Designing a minibinder against S-adenosylmethionine decarboxylase proenzyme

An exposed β-sheet poses a difficult chemical problem when greasy side chains lie among histidines and carboxylates: a binder must cover the nonpolar patches without stranding polar groups away from water. S-adenosylmethionine decarboxylase proenzyme presents such a site, approached here by a three-helix minibinder of 94 residues. All structures and binding effects are computed; no binder was made or assayed.

Target sequence: MTNALGRHVLLEFYGCPPETLTSTDYVEDVLVGAARVSNAHIVNHLFHQFLPYGVSGVVVIEESHYTIHTWPEHGYAAIDLFTCSDDVDVEVAIQYLKDHFKPSKIEKVEVDRGVNFKLEAV

Starting binder: SRRERRRRIVEEIRARAERNAERRAEKRREVEERFERNGGRFSLEDRLFVRPHPMVDVLLGVDPEEILDDDRAFEAIRRLAEEFLDEAEDLLDR

Folding the sequences together gives this model.
Amino acid sequence: MTNALGRHVLLEFYGCPPETLTSTDYVEDVLVGAARVSNAHIVNHLFHQFLPYGVSGVVVIEESHYTIHTWPEHGYAAIDLFTCSDDVDVEVAIQYLKDHFKPSKIEKVEVDRGVNFKLEAV
Amino acid sequence: SRRERRRRIVEEIRARAERNAERRAEKRREVEERFERNGGRFSLEDRLFVRPHPMVDVLLGVDPEEILDDDRAFEAIRRLAEEFLDEAEDLLDR
Repeated sequence: MTNALGRHVLLEFYGCPPETLTSTDYVEDVLVGAARVSNAHIVNHLFHQFLPYGVSGVVVIEESHYTIHTWPEHGYAAIDLFTCSDDVDVEVAIQYLKDHFKPSKIEKVEVDRGVNFKLEAV
Repeated sequence: SRRERRRRIVEEIRARAERNAERRAEKRREVEERFERNGGRFSLEDRLFVRPHPMVDVLLGVDPEEILDDDRAFEAIRRLAEEFLDEAEDLLDR
């Protein structure tokens, strides 16, 4: 059985101008852009506006994904950057997101989300 | 046919999500009410909840006919839907 190692960055964006978090098209453009500048290879992307406010979406990349959920009325976004590829530069993605959502405060937690490696299988 | 098998898999995923739809909606309301009372901040536990449950709804919005013949899109979206459902159900059972 083969397991993959992954890198998962959990971001909490606070103090974002609400207008950066309200438009489904803009939020999609920013998250897709973050994937592109980080060298992620996009398979699909899916975004949906939830009533009464907010956008949820995913950029599906090879063997991983980036996700976002927004609360424009609070200037808050929850962003997940998950990748299994060494070629993806997550720090570039983070800077791109900061530049376009303009949070005044960020909390970041990094977690290794890979599956366990079964050494006896080799 | 492969297309018909894939349609049945999508239907099973949707049925799985629907069985918990009322529970997810109730939990979402509770979590969002806490968020509002706390001035727009989630507790650590509620941060975990808000990530997979909305993604279930996003993935259910995919028109299955758009992906049944696209091997990469079907497998990626099926995998994500099952992963988010697994996580969402686990959080409901806590």

Each candidate is built from the incumbent, the best design so far, and compared with it. Changes always refer to the binder.

(1) I77H replaces a third-helix isoleucine that rests against target L46. The candidate is expected to be a much weaker binder and is discarded. No reliable pose emerges, perhaps because a polar ring substitutes poorly for an aliphatic side chain beside leucine.

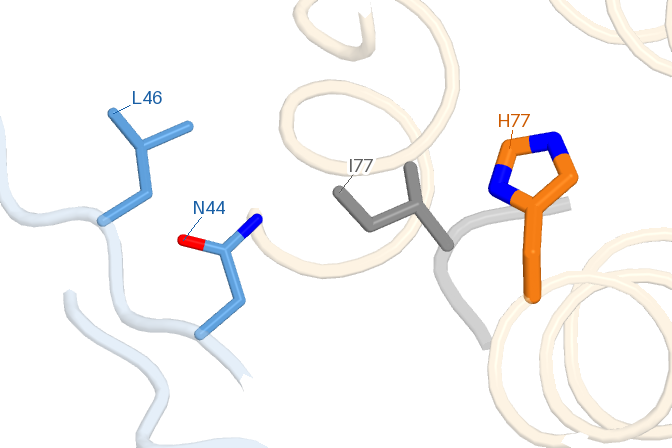
I77H beside target N44 and L46, with the old side chain gray, the new one orange and target residues blue. Throughout, dashed lines are the polar contacts of just the one model drawn; only those that persist from model to model count as bonds in the text.

(2) D57N/L80F alters a second-helix aspartate lying against target F50 and a third-helix leucine covering target V60 and H65. The pair is predicted to impair binding severely. Without a dependable complex, the lost charge cannot be separated from the added bulk.

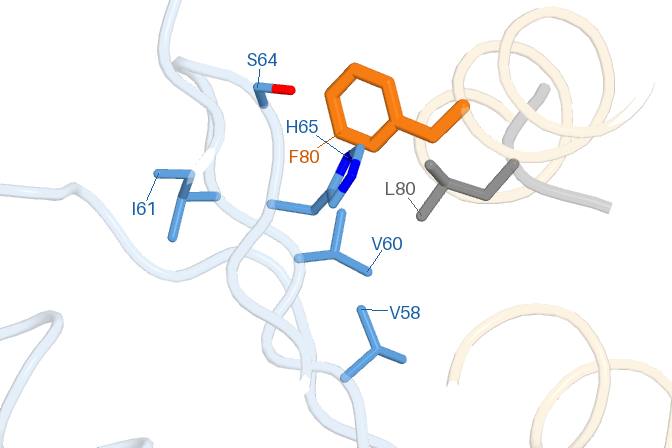
L80F with target V58, V60 and H65.

(3) G40Y/R72L changes a loop glycine that grazes target Y14 and H74, and an arginine that contacts target V43 and pairs with target E62. Binding is predicted to be far weaker, and the placement is uncertain. Crowding in the loop or loss of the salt bridge could be responsible.

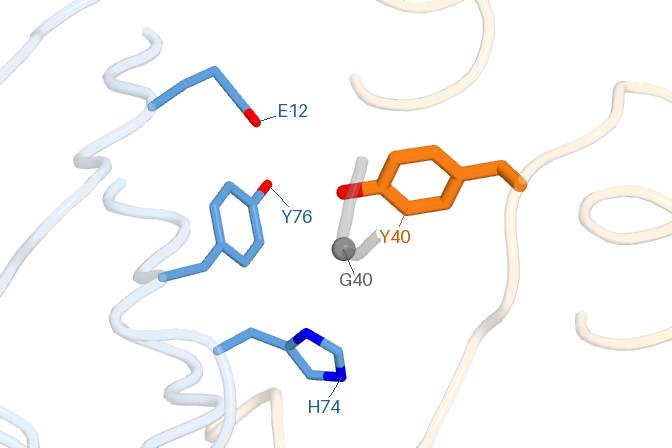
G40Y, overlaid on the earlier pose, near target E12, H74 and Y76.

(4) R51Q shortens a second-helix arginine that touches target L10, forms salt bridges with target E12 and D80, and hydrogen-bonds with target L11 and H69. This is expected to be a stronger binder, and it becomes the incumbent. In a shifted pose, the glutamine lies against target D80 and F82, while binder R47 gains a salt bridge to D80, contact with target A78 and a hydrogen bond to the backbone of target I79. One arginine may serve this acidic patch better than two competing for it.

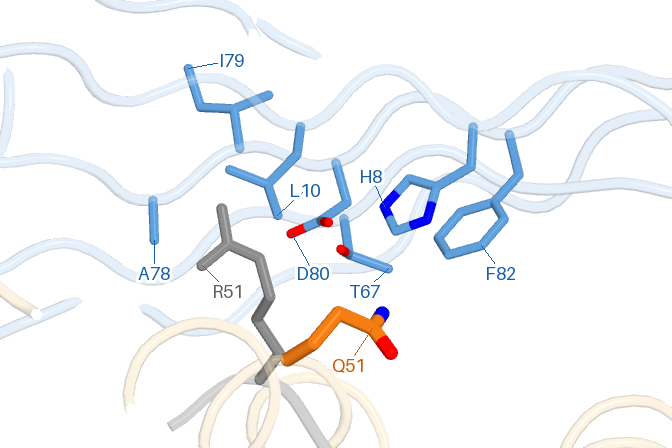
R51Q among target L10, T67, D80 and F82.

(5) L44P/P52A exchanges a second-helix leucine that brushes target L10 and a proline with no lasting target contact. Predicted binding is essentially unchanged, so the incumbent stays. Neither new residue engages the target. The pose shifts, bringing binder V50 onto target W71 but taking binder P54 off target T67 and I68, and these effects may cancel.

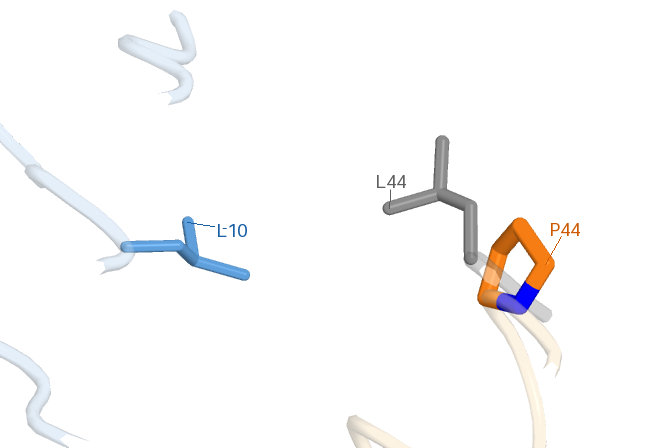
L44P near target L10.

(6) L44P/P54A combines the same leucine change with replacement of the proline seated on target T67 and I68. The pair is expected neither to help nor to hurt, and is not kept. The alanine meets target H69 and binder Q51 hydrogen-bonds to target H65 and T67, possibly offsetting binder D57's departure from target S56.

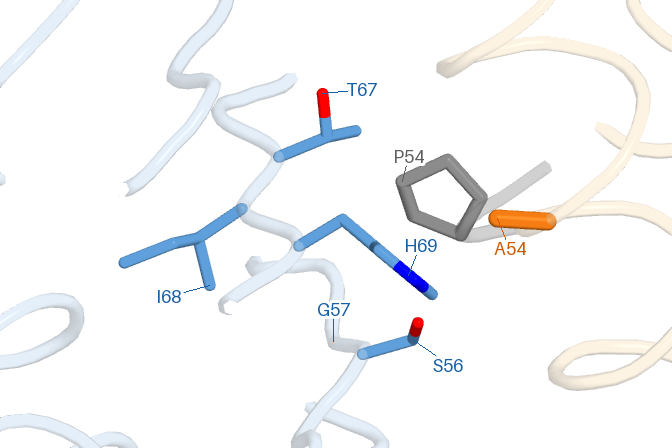
P54A with target T67, I68 and H69.

(7) G61A adds a methyl group where the second helix just reaches target H48. It is predicted to impair binding greatly. The alanine only skims target N44, while binder R47, Q51 and P54 lose contacts with target L11, D80 and T67, respectively. Even a methyl may disturb how this helix sits.

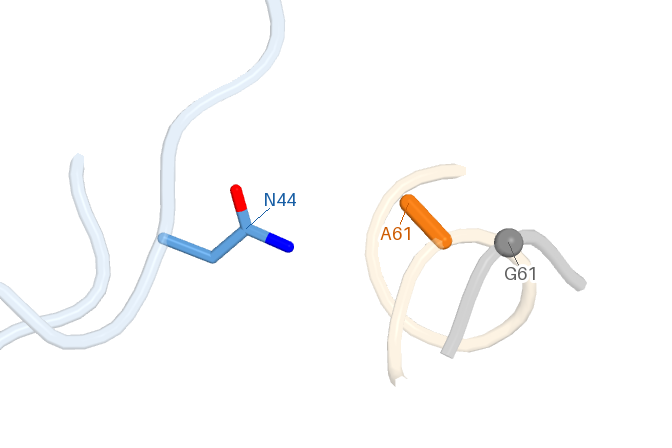
G61A near target N44, with the old binder overlaid on the new pose.

(8) G61A/A73E makes that glycine change alongside one at a third-helix alanine lightly touching target N44. The candidate is predicted to bind much more weakly and has no trustworthy pose. Since G61A alone is already costly, little can be inferred about the glutamate.

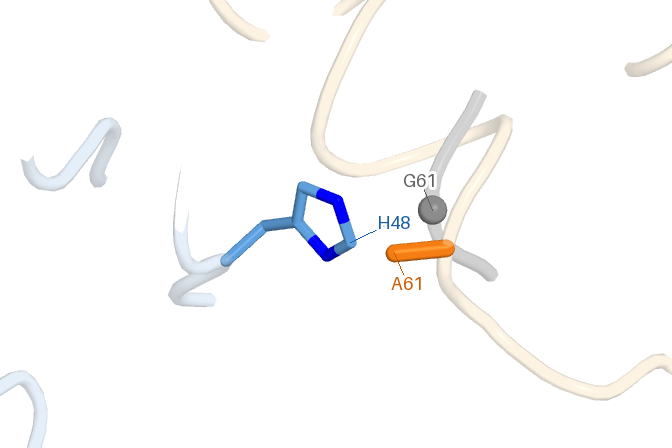
G61A, overlaid on the earlier pose, near target H48.

(9) Q51L/D57Y replaces the glutamine against target D80 and F82, and the aspartate that now touches target F50 and hydrogen-bonds to target S56 and H69. A far weaker binder is expected. No convincing complex forms; leucine beside a carboxylate or a bulky tyrosine against the sheet might each be at fault.

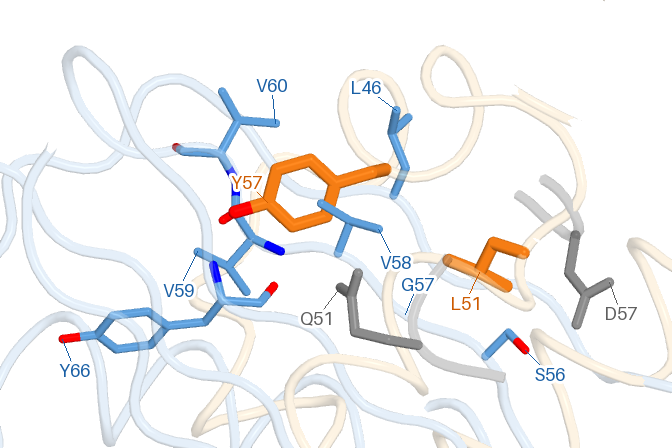
Q51L/D57Y, overlaid on the earlier pose, with target L46, S56 and V58.

(10) L44P alone removes the leucine at the fringe of target L10. It is expected to hurt badly, and the pose becomes unreliable. So marginal a contact does not explain this. Proline can strain a helix, and the same change may have been tolerated earlier because another proline left that helix at the same time.

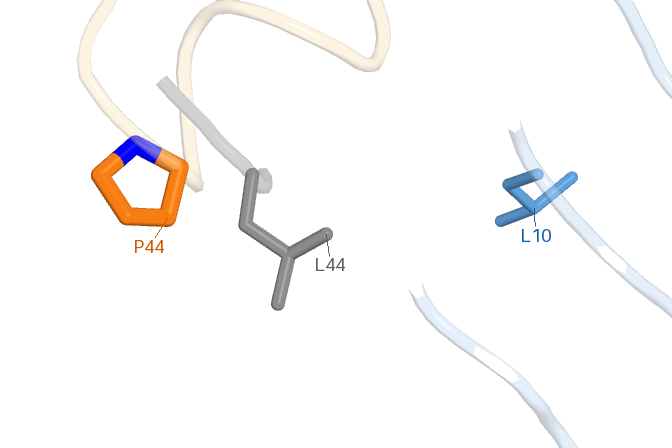
L44P and target L10.

(11) D57G/D63L strips away the aspartate bonded to target S56 and H69 and makes a loop aspartate, which has no steady target partner, hydrophobic. The model predicts much weaker binding and gives no settled placement. Lost hydrogen bonds, a looser helix or an altered loop could all contribute.

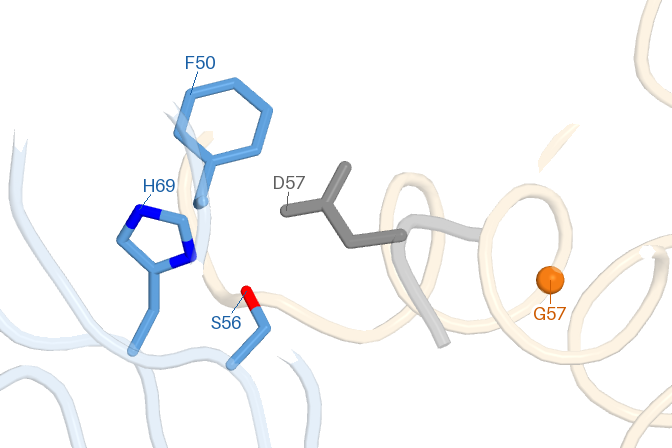
D57G, overlaid on the earlier pose, with target F50, S56 and H69.

(12) E87V changes a third-helix glutamate that scarcely reaches target F117. The candidate is predicted to bind about as tightly as the incumbent, which remains. Valine does settle against F117, but the pose shifts and binder R47 leaves target L10, so the peripheral gain may be paid for elsewhere.

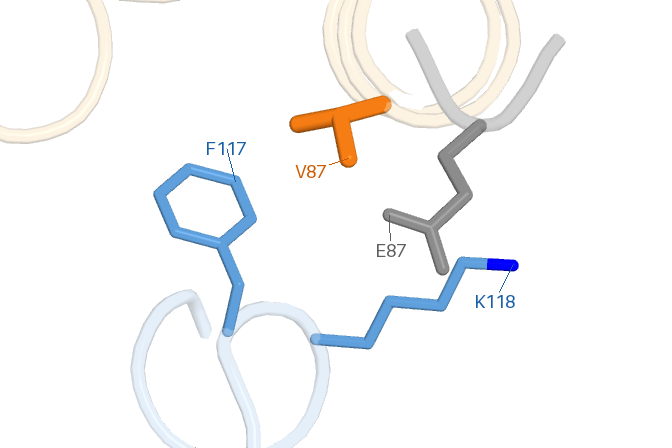
E87V beside target F117 and K118.

(13) P52A/P54A removes both second-helix prolines, the first without a steady target contact, the second on target T67 and I68. Together they are predicted to improve binding, and both are carried forward. Binder A54 meets target H69, binder V50 reaches target W71, binder Q51 hydrogen-bonds to target T67, and binder M55 regains target G57, although binder D57 leaves target S56. Alanine restores the backbone NH that proline lacks, so a more regular helix is a plausible cause.

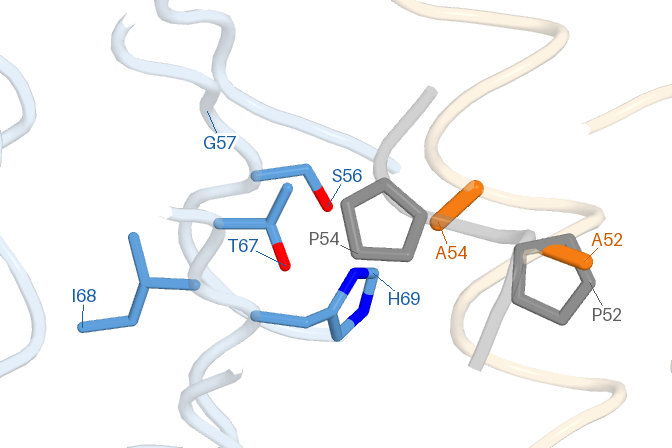
P52A/P54A with target G57, T67, I68 and H69.

(14) E36D/G40A shortens a first-helix glutamate that hydrogen-bonds to target H74 and lies near the like charge of target E73, and enlarges the glycine grazing target Y14 and H74. No appreciable difference in binding is expected, and neither change is retained. Aspartate preserves the hydrogen bond and alanine leans on H74, suggesting that this edge accepts modest adjustments.

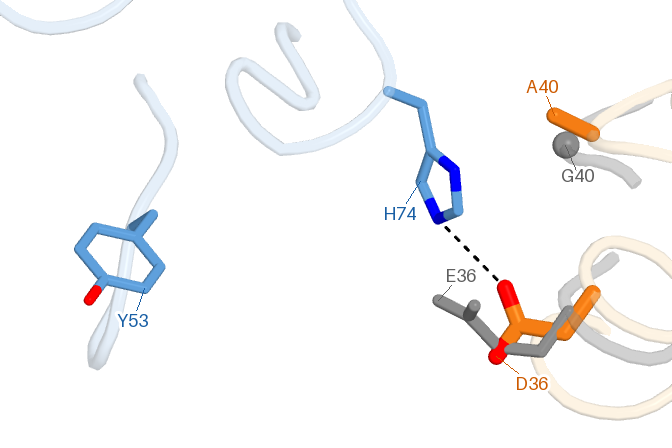
E36D/G40A near target Y53 and H74.

(15) H53D/L60A alters two second-helix residues, neither in steady contact with the target. The candidate is predicted to bind more tightly and takes over as incumbent. The new residues make no steady contact either, so the interface offers no explanation. An effect on the binder's own fold or charge is possible.

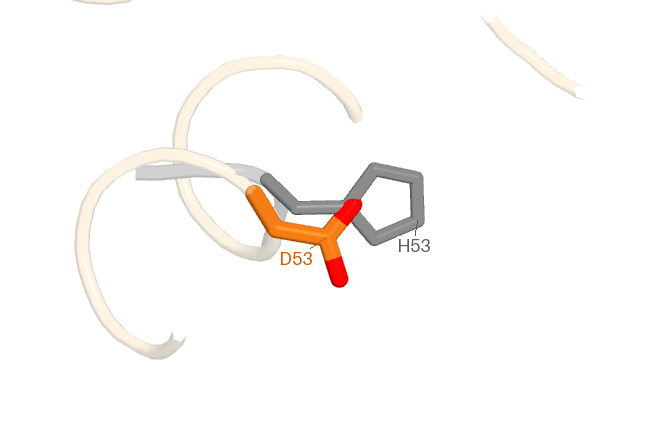
H53D, with no target residue close enough to be drawn.

(16) E32A/I77F replaces a first-helix glutamate that brushes target W71 and the isoleucine now resting on target N44. This is expected to be a much weaker binder. The alanine merely grazes target Y53, and the phenylalanine finds no stable partner. As with I77H, a ring may fit poorly here, though the accompanying change prevents firm attribution.

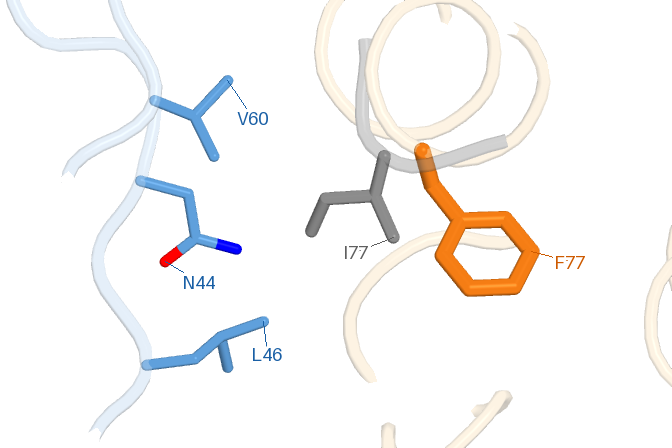
I77F near target N44, L46 and V60.

(17) M55L substitutes the second-helix methionine lying across target G57, V58 and T67. The change is predicted to impair binding. Leucine keeps V58 and T67 but misses G57, and binder R72 slips off target V43. A shorter, branched chain probably follows this surface less well.

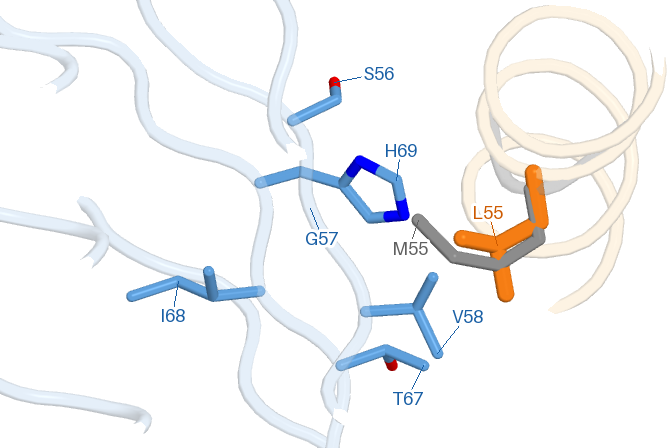
M55L over target G57, V58 and T67.

(18) M55F puts an aromatic ring in place of that methionine on target G57, V58 and T67. Much weaker binding is predicted. Phenylalanine retains these partners and adds target S56, which binder V58 loses. The rigid ring may displace its neighbour; with the leucine result, this suggests that shape and flexibility matter more than hydrophobicity alone.

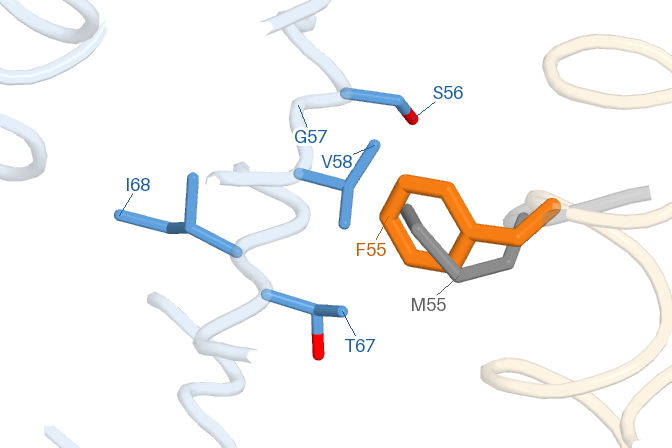
M55F over target S56, G57, V58 and T67.

The best design is candidate 15, carrying R51Q/P52A/H53D/P54A/L60A. It has a confidently modelled interface and is predicted to bind far more tightly than the starting binder.

Final binder: SRRERRRRIVEEIRARAERNAERRAEKRREVEERFERNGGRFSLEDRLFVQADAMVDVLAGVDPEEILDDDRAFEAIRRLAEEFLDEAEDLLDR

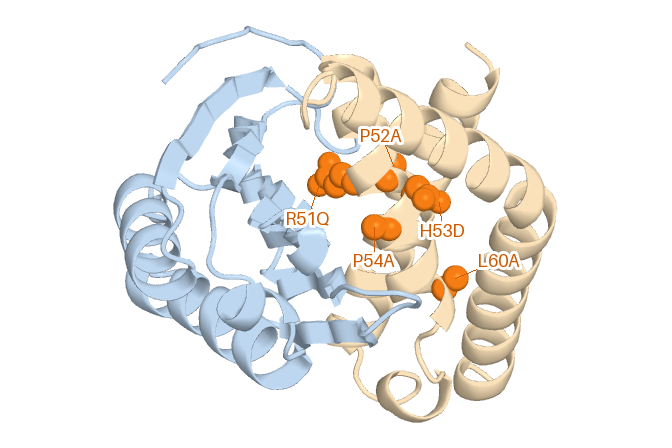
The final complex, with the target pale blue, the binder pale orange and side chains that differ from the start as orange spheres.

The predictions favor an interface centred on the second helix. Binder R47 pairs with target E12 and D80, with a neutral, polar glutamine at binder position 51 bonding to target T67. Slender, flexible methionine suits binder position 55 over target G57, V58 and T67, and glycine is preferred at 61. Alanines at 52 and 54 are favored together, as are aspartate at 53 and alanine at 60.

Around this core, the model places binder F35, F42 and V50 on the aromatic patch of target W71, H74 and Y76, and binder V58 and V62 on target L46; these binder residues were never varied. A carboxylate at binder position 36 bonds to target H74. On the third helix, binder R72 pairs with target E62, binder I77 meets target N44, and binder L80 covers target V60 and H65.

The predictions argue against rings at binder positions 55 and 77, leucine at 55, alanine at 61 and an added second-helix proline at 44. Replacing binder D57, R72 or L80 also appears risky, although each was changed only together with another residue.